# Fitting a minibinder to a GntR family regulator

How do you grip a surface that mixes long, positively charged side chains with a small hydrophobic patch? Charges need partners at the right distance, while nonpolar groups need a close fit that keeps water out. This site on a GntR family transcriptional regulator from Pseudomonadota poses both problems to an 83-residue minibinder.

Target sequence: MAYHWNDSQPIYLQLADQIKDLILNEDVTTGEALPSVRQLAIDYQVNPITVSKSYQILVDEDLITKKRGLGMFVSDHAKKILHQQQRQEFIDHQWPQVLHKIAQLDIDIDALIESLEKTGRKP

Starting binder: HPRLTEEDQDFIIDAMEYGDETLEGLRRRARRLYRSSANPEFREALRQYIAELDSAIAAGKDELDDDAEDEIDARFAAFIRAQ

All structures and binding changes here are computed rather than measured.

At the start, binder helix 1 meets target Val37, Arg38, Pro48 and Ile49, while helix 4 runs from target Arg68 and Lys66 toward Ser52 and Lys53. Every mutation is made in the binder, on the best design so far, which we call the template.

## p.Asp10Glu, p.Asp14Glu and p.Ala77Val

Problem: Rate this trio as positive, negative or null for affinity.

Solution: Strongly negative, most likely. In the template, both aspartates form salt bridges with target Arg38, and Ala77 rests against target Gln56. The mutant keeps its charges but enlarges all three side chains, and no reliable binding pose emerges. Charge alone appears insufficient.

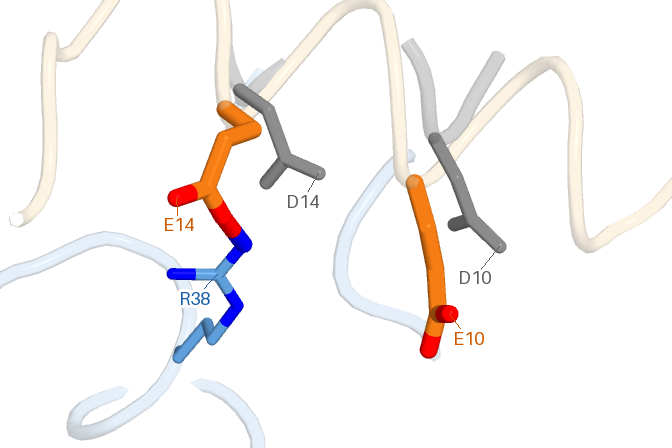
The p.Asp14Glu and p.Asp10Glu mutations beside target Arg38, with old side chains gray, new ones orange and target residues blue. Only one of the repeated predictions is pictured each time, with dashes for its possible hydrogen bonds; only those that persist from model to model count as bonds in the text.

## p.Asp14Ile, p.Asp66Glu and p.Glu69Ala

Problem: Suppose these were introduced. What would happen to binding?

Solution: It would probably weaken. Binder positions 14 and 69 give up salt bridges to target Arg38 and Arg68 respectively, and Glu66 finds no steady partner. The unchanged binder Asp10 also loses its bridge to Arg38, and binder Glu17 leaves target Ser36.

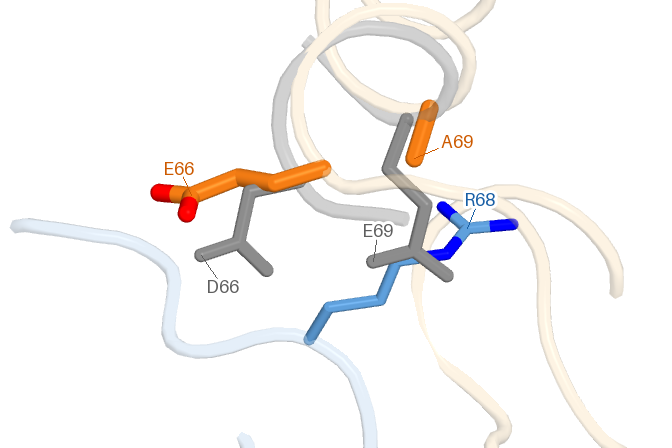
The p.Glu69Ala and p.Asp66Glu mutations near target Arg68.

## p.Gln9Glu, p.Ile13Phe and p.Asp70Phe

Problem: Does this mutant gain or lose affinity compared with the template?

Solution: It is predicted to lose heavily, and cannot be placed with confidence. Template Gln9 touches target Ile49, Ile13 nestles against target Val37, Pro48 and Ile49, and Asp70 pairs with target Arg68. A ring might crowd the hydrophobic patch, but either change of charge could also hurt.

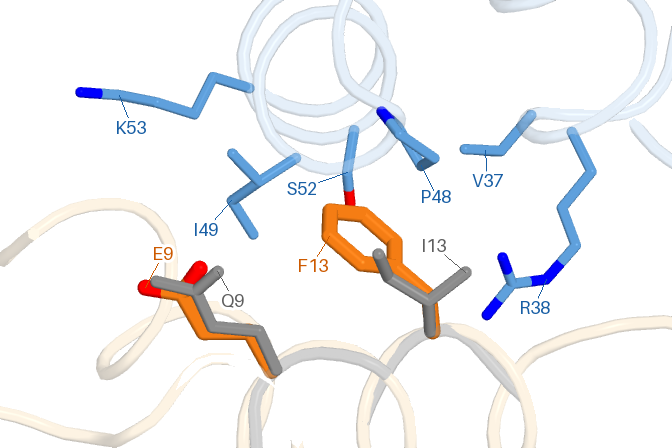
The p.Ile13Phe and p.Gln9Glu mutations laid onto the template's pose, near target Val37, Pro48 and Ile49.

## p.Asp14Glu

Problem: Is this mutation alone positive, negative or null for affinity?

Solution: Negative, most likely. One extra methylene costs the salt bridge to target Arg38. Once more, binder Asp10 loses its bridge too, and binder Glu17 leaves target Ser36. Since the same losses accompany isoleucine, position 14 seems to need both the charge and the short reach of aspartate.

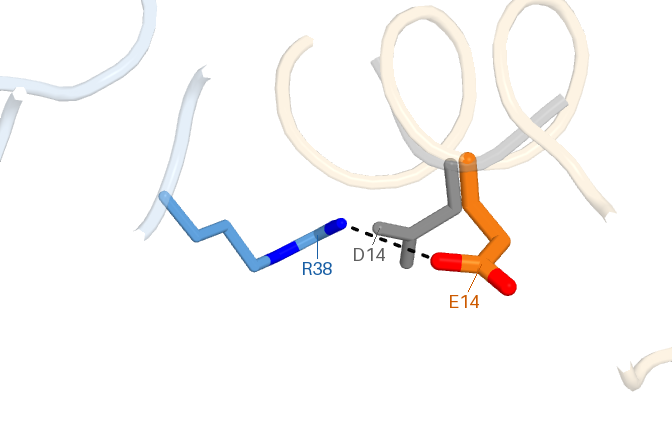
The p.Asp14Glu mutation beside target Arg38.

## p.Met16Arg

Problem: Suppose arginine replaced this helix 1 methionine. How would binding respond?

Solution: It would likely improve. Methionine offers only a backbone hydrogen bond to target Lys66. Arginine keeps that and adds a hydrogen bond to target Gln56, although binder Ala77 eases away from that glutamine. A long side chain with a polar tip plausibly suits this spot. The mutant becomes the template.

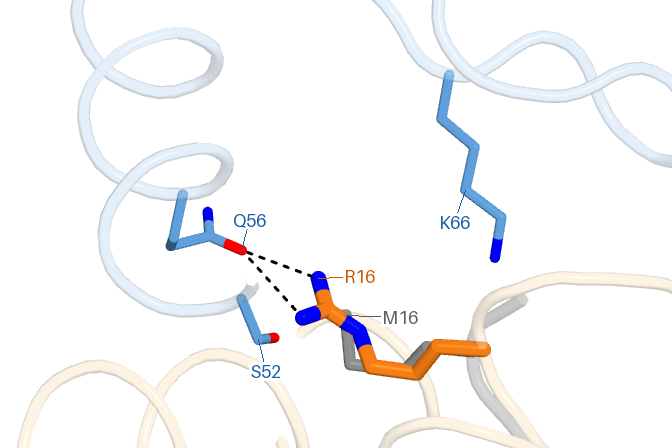
The p.Met16Arg mutation with target Ser52, Gln56 and Lys66.

## p.Ile80Tyr

Problem: Explain whether tyrosine here gains or loses affinity.

Solution: It loses a great deal of predicted affinity. Binder Ile80, on helix 4, lies against target Ser52 and Lys53. With tyrosine there is no trustworthy pose, which suggests too little room between the helices for a ring.

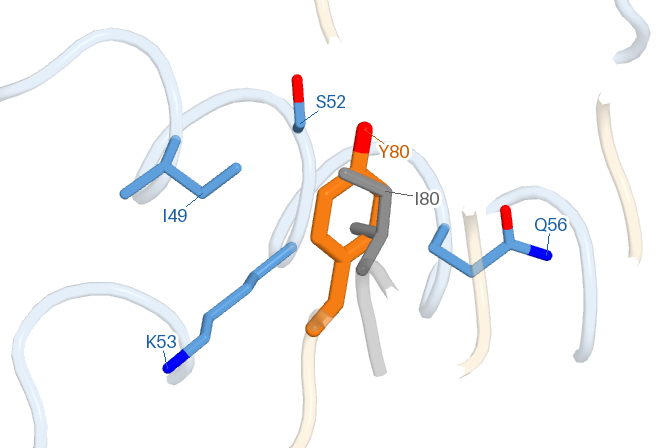
The p.Ile80Tyr mutation facing target Ser52 and Lys53.

## p.Glu69Ala

Problem: Rate this truncation as positive, negative or null for affinity.

Solution: Null, most likely. In the current template, Glu69 leans on target Arg68 without the salt bridge it had at the start. Alanine also touches that arginine, so the carboxylate seems dispensable. The template stays as it is.

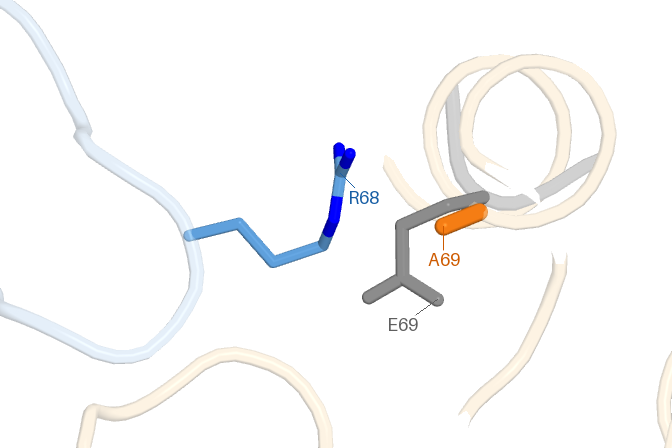
The p.Glu69Ala mutation beside target Arg68.

## p.Leu64Lys

Problem: What would happen to binding if this loop leucine became lysine?

Solution: It would probably weaken sharply. Binder Leu64 has no lasting contact with the target, yet the mutant lacks a credible pose. The contacts do not explain this; perhaps leucine supports the binder's own fold.

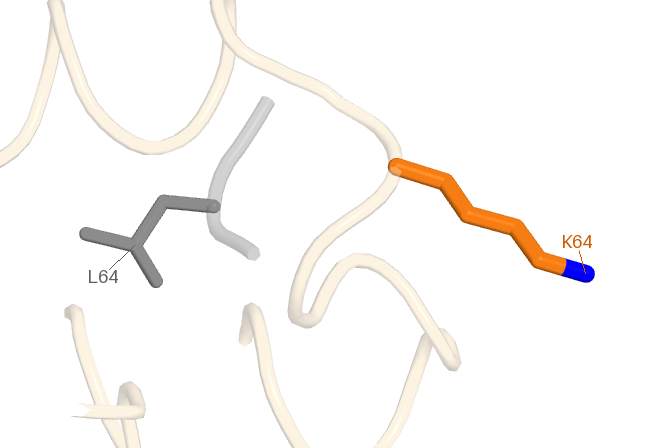
The p.Leu64Lys mutation laid onto the template's pose, with no target residue close enough to draw.

## p.Asp10Val, p.Gly19Leu, p.Ala77Glu and p.Gln83Glu

Problem: Are these four together positive, negative or null for affinity?

Solution: Very negative, most likely, with no dependable pose. Valine cannot replace binder Asp10 in its salt bridge to target Arg38. Binder Gln83, which meets target Ile49 and Lys53, acquires a charge, as does Ala77 near target Gln56, and a binder loop loses its flexible glycine. We cannot apportion the blame.

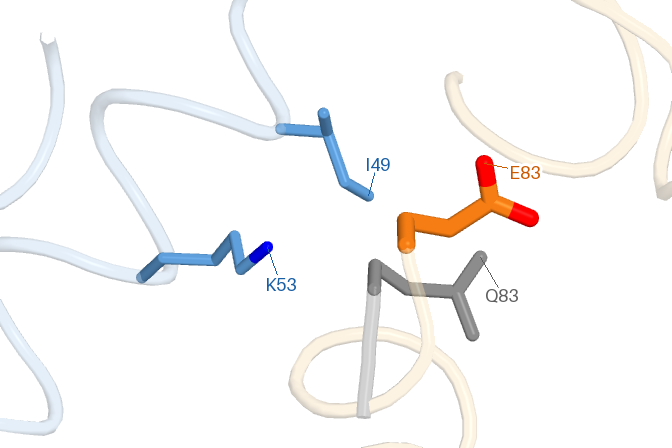
The p.Gln83Glu mutation near target Ile49 and Lys53.

## p.Asp66Glu

Problem: Suppose this helix 4 acid were lengthened. What would binding do?

Solution: Probably change very little. Template Asp66 now forms a salt bridge with target Arg68, whereas glutamate simply lies against it. That flexible loop arginine may tolerate several arrangements. The template keeps aspartate.

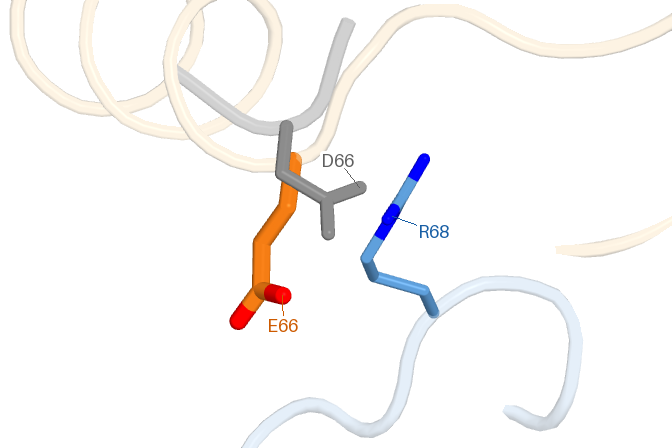
The p.Asp66Glu mutation beside target Arg68.

## p.Arg16Met, p.Glu41Ala and p.Ile80Val

Problem: Does this combination gain or lose affinity against the template?

Solution: It is expected to lose affinity. Restoring binder Met16 removes the hydrogen bond to target Gln56. Binder position 41 has no steady target contact either way, and Val80 still meets target Ser52 and Lys53. Having seen position 16 changed alone, we suspect the reversion most.

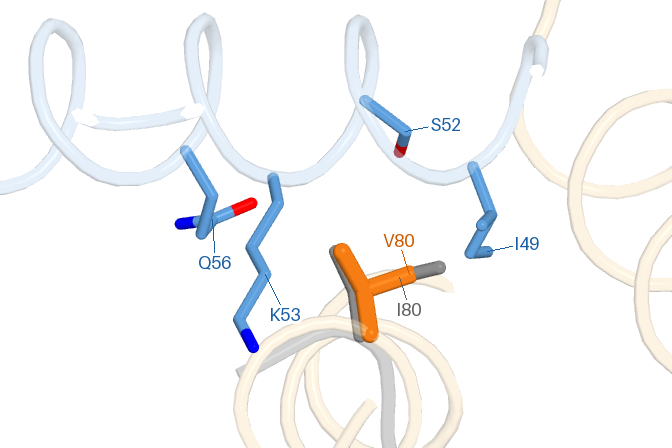
The p.Ile80Val mutation facing target Ser52 and Lys53.

## p.Tyr18Glu, p.Gly19Asn and p.Glu69Leu

Problem: Rate this set as positive, negative or null for affinity.

Solution: Negative, most likely. Unlike tyrosine, binder Glu18 hydrogen-bonds to the backbone of target Gly69. Binder Leu69 maintains contact with target Arg68, and Asn19, like the glycine, has no steady partner. Binder Arg16 now sits near the like charge of target Lys66. These contacts give no clear cause; losing glycine might strain the loop.

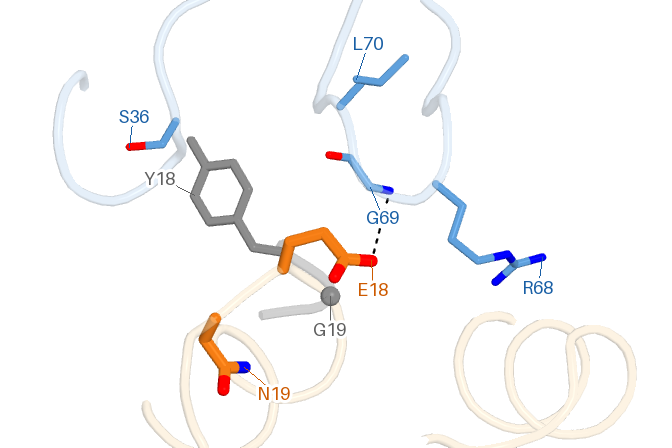
The p.Tyr18Glu and p.Gly19Asn mutations near target Arg68 and Gly69.

## p.Glu17Asp, p.Leu64Phe, p.Ala77Gly and p.Ile80Val

Problem: Suppose all four entered the binder. What would become of binding?

Solution: It would probably weaken greatly. Binder Glu17 lies against target Ser36 and Val37 and hydrogen-bonds to the latter's backbone; the shorter aspartate merely grazes target Lys66. Binder Phe64 only brushes target Arg68, Val80 preserves the existing contacts, and Gly77 makes none. Lost reach at position 17 or a glycine-loosened helix 4 could be responsible.

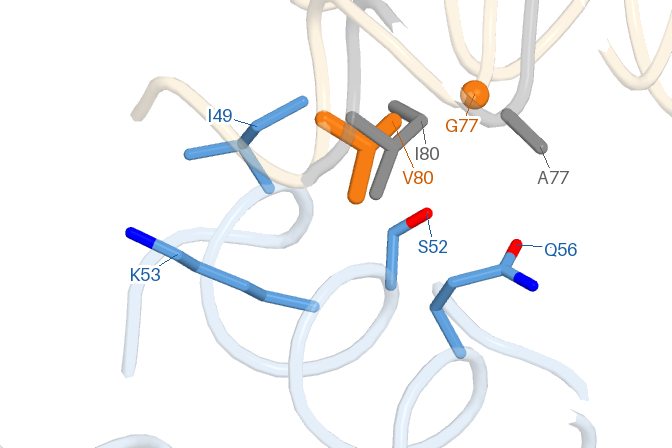
The p.Ile80Val and p.Ala77Gly mutations opposite target Ser52, Lys53 and Gln56.

## p.Tyr18Glu, p.Arg31Glu, p.Glu69Ala and p.Ile80Val

Problem: Explain whether this mutant gains or loses affinity.

Solution: It gains predicted affinity. Binder Glu18 reaches target Arg68 and hydrogen-bonds to the backbone of target Gly69. Binder Ala69 and Val80 retain their predecessors' contacts, Glu31 stays off the interface, and a backbone hydrogen bond to target Lys53 passes from binder Gln83 to Arg81.

The new loop contact and a more negative binder may suit this basic site, but Glu18 also appeared in a losing mutant, so it cannot take sole credit. All four mutations enter the template.

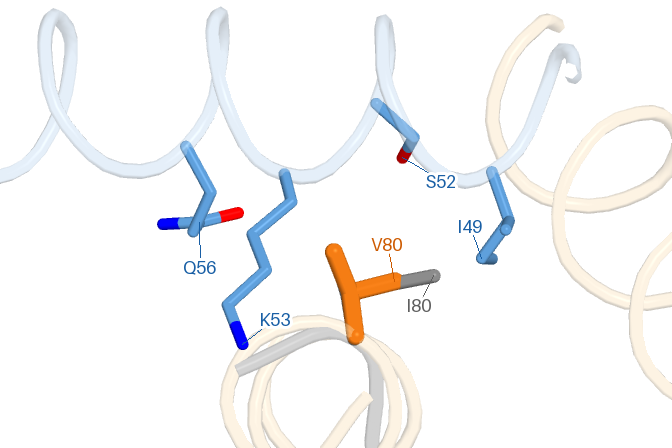
The p.Ile80Val mutation with target Ile49, Ser52, Lys53 and Gln56.

## p.Gln9Arg, p.Glu17Gly, p.Asp70Tyr and p.Asp73Phe

Problem: Positive, negative or null for affinity?

Solution: Deeply negative, most likely, and no convincing pose remains. The binder gives up the acids that engage the target's Val37 backbone, Arg68 and Lys66, and puts arginine where Gln9 met target Ile49. Together these changes plausibly undo the charge match.

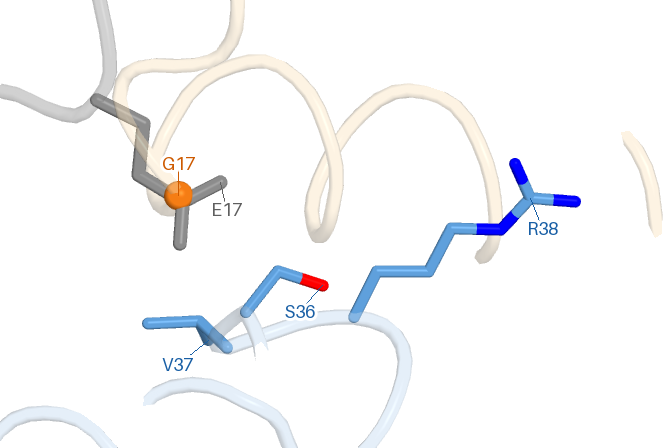
The p.Glu17Gly mutation near target Ser36, Val37 and Arg38.

## p.Ala78Asp

Problem: Suppose helix 4 received this extra acid. What would happen to binding?

Solution: Probably little change at all. Neither residue at binder position 78 makes a steady target contact, and a charge without a partner seems to add little here. The template keeps alanine.

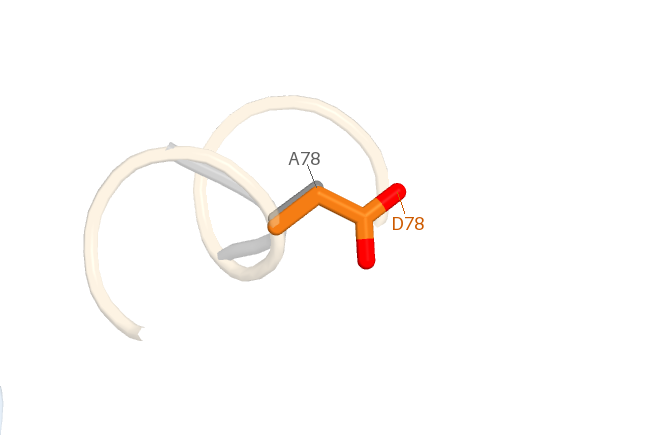
The p.Ala78Asp mutation, with no target residue near enough to draw.

## p.Asp14Thr, p.Glu17Phe, p.Ala77Met and p.Val80Tyr

Problem: Is affinity gained or lost with these four?

Solution: The prediction is a large loss. Binder Phe17 finds a broad surface including target Tyr55, Val59 and Met72, but the pose shifts. Binder positions 10 and 14 lose their bridges to target Arg38, with Asp10 turning to target Lys53. Binder Ile13 leaves target Val37, Tyr80 has no steady contact, and Met77 only skims target Gln56. The new packing apparently cannot repay those losses.

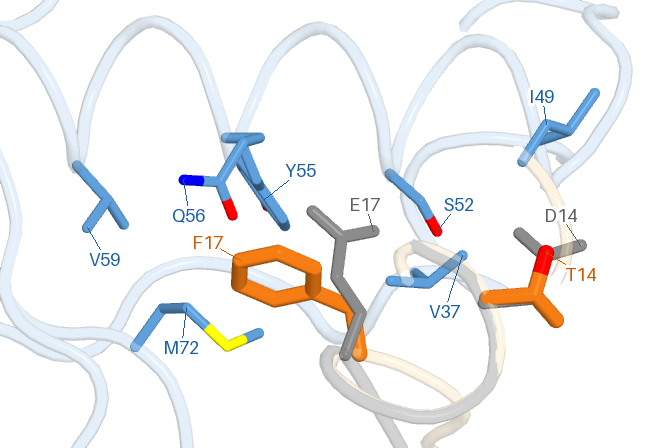
The p.Glu17Phe and p.Asp14Thr mutations near target Ile49, Tyr55, Val59 and Met72, with the old binder laid onto the new pose.

## p.Glu17Lys, p.Asp66Asn and p.Gln83Leu

Problem: Rate these three as positive, negative or null for affinity.

Solution: Strongly negative, most likely, with the pose left uncertain. Lysine cannot accept binder Glu17's hydrogen bond from the target Val37 backbone, asparagine cannot form a salt bridge with target Arg68, and leucine replaces a glutamine touching target Ile49. The shift toward positive charge is a reasonable suspect.

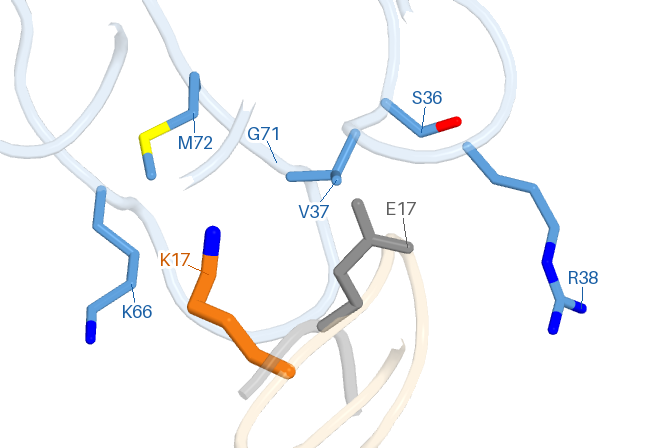
The p.Glu17Lys mutation near target Ser36, Val37 and Lys66.

## p.Asp65Ser, p.Ala69Trp and p.Asp70Gln

Problem: Suppose we made these three changes. How would binding fare?

Solution: It would likely improve. Where alanine touched only target Arg68, binder Trp69 also covers target Lys66; a broad aromatic face can lie well along such long cationic side chains. Binder Ser65 brushes target Arg68, and binder Leu64 gains a backbone hydrogen bond to it. These gains seem to outweigh losing position 70's salt bridge to that arginine and binder Glu17's packing against target Val37, though no mutation is isolated. All three are kept.

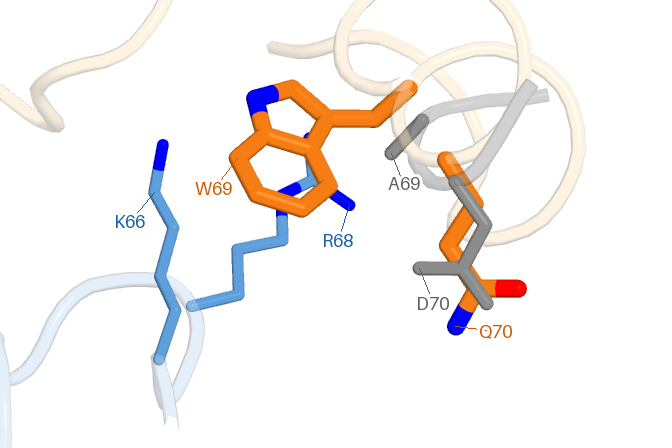
The p.Ala69Trp and p.Asp70Gln mutations beside target Lys66 and Arg68.

## What does this target want?

That last mutant is the best overall, with a confidently modelled interface and far better predicted binding than the start. Relative to the starting binder, it carries p.Met16Arg, p.Tyr18Glu, p.Arg31Glu, p.Asp65Ser, p.Glu69Trp, p.Asp70Gln and p.Ile80Val.

Final binder: HPRLTEEDQDFIIDAREEGDETLEGLRRRAERLYRSSANPEFREALRQYIAELDSAIAAGKDELSDDAWQEIDARFAAFVRAQ

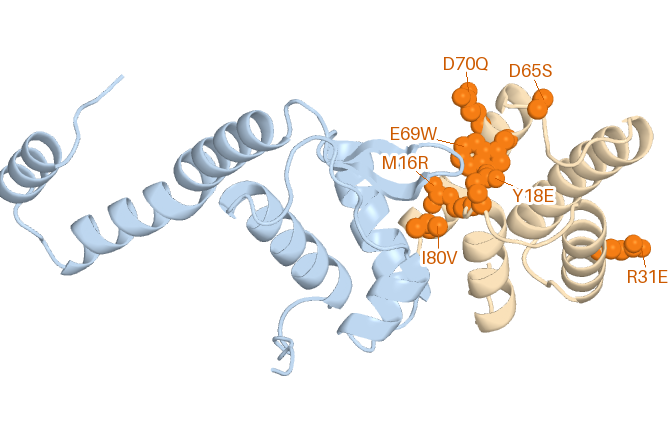
The final complex, with the target pale blue, the binder pale orange and side chains that differ from the start as orange spheres.

On binder helix 1, the predictions favor aspartates at 10 and 14 for target Arg38, an aliphatic Ile13 on the patch of target Val37, Pro48 and Ile49, and a long hydrogen-bonding Arg16 for target Gln56. On helix 4, they favor isoleucine or valine at 80 against target Ser52 and Lys53, with binder Asp73 and Arg81 pairing with target Lys66 and Asp60.

Around target Arg68 they allow more variety, and the best arrangement combines acids at binder positions 18 and 66 with tryptophan at 69.

Single mutations warn against a longer acid at binder position 14, tyrosine at 80 and lysine at 64. Every mutant replacing binder Glu17 or Gly19 also fares worse, though always alongside other changes. Overall, the predictions favor well-placed acids around a compact hydrophobic contact, and disfavor trading those anchors for bulk.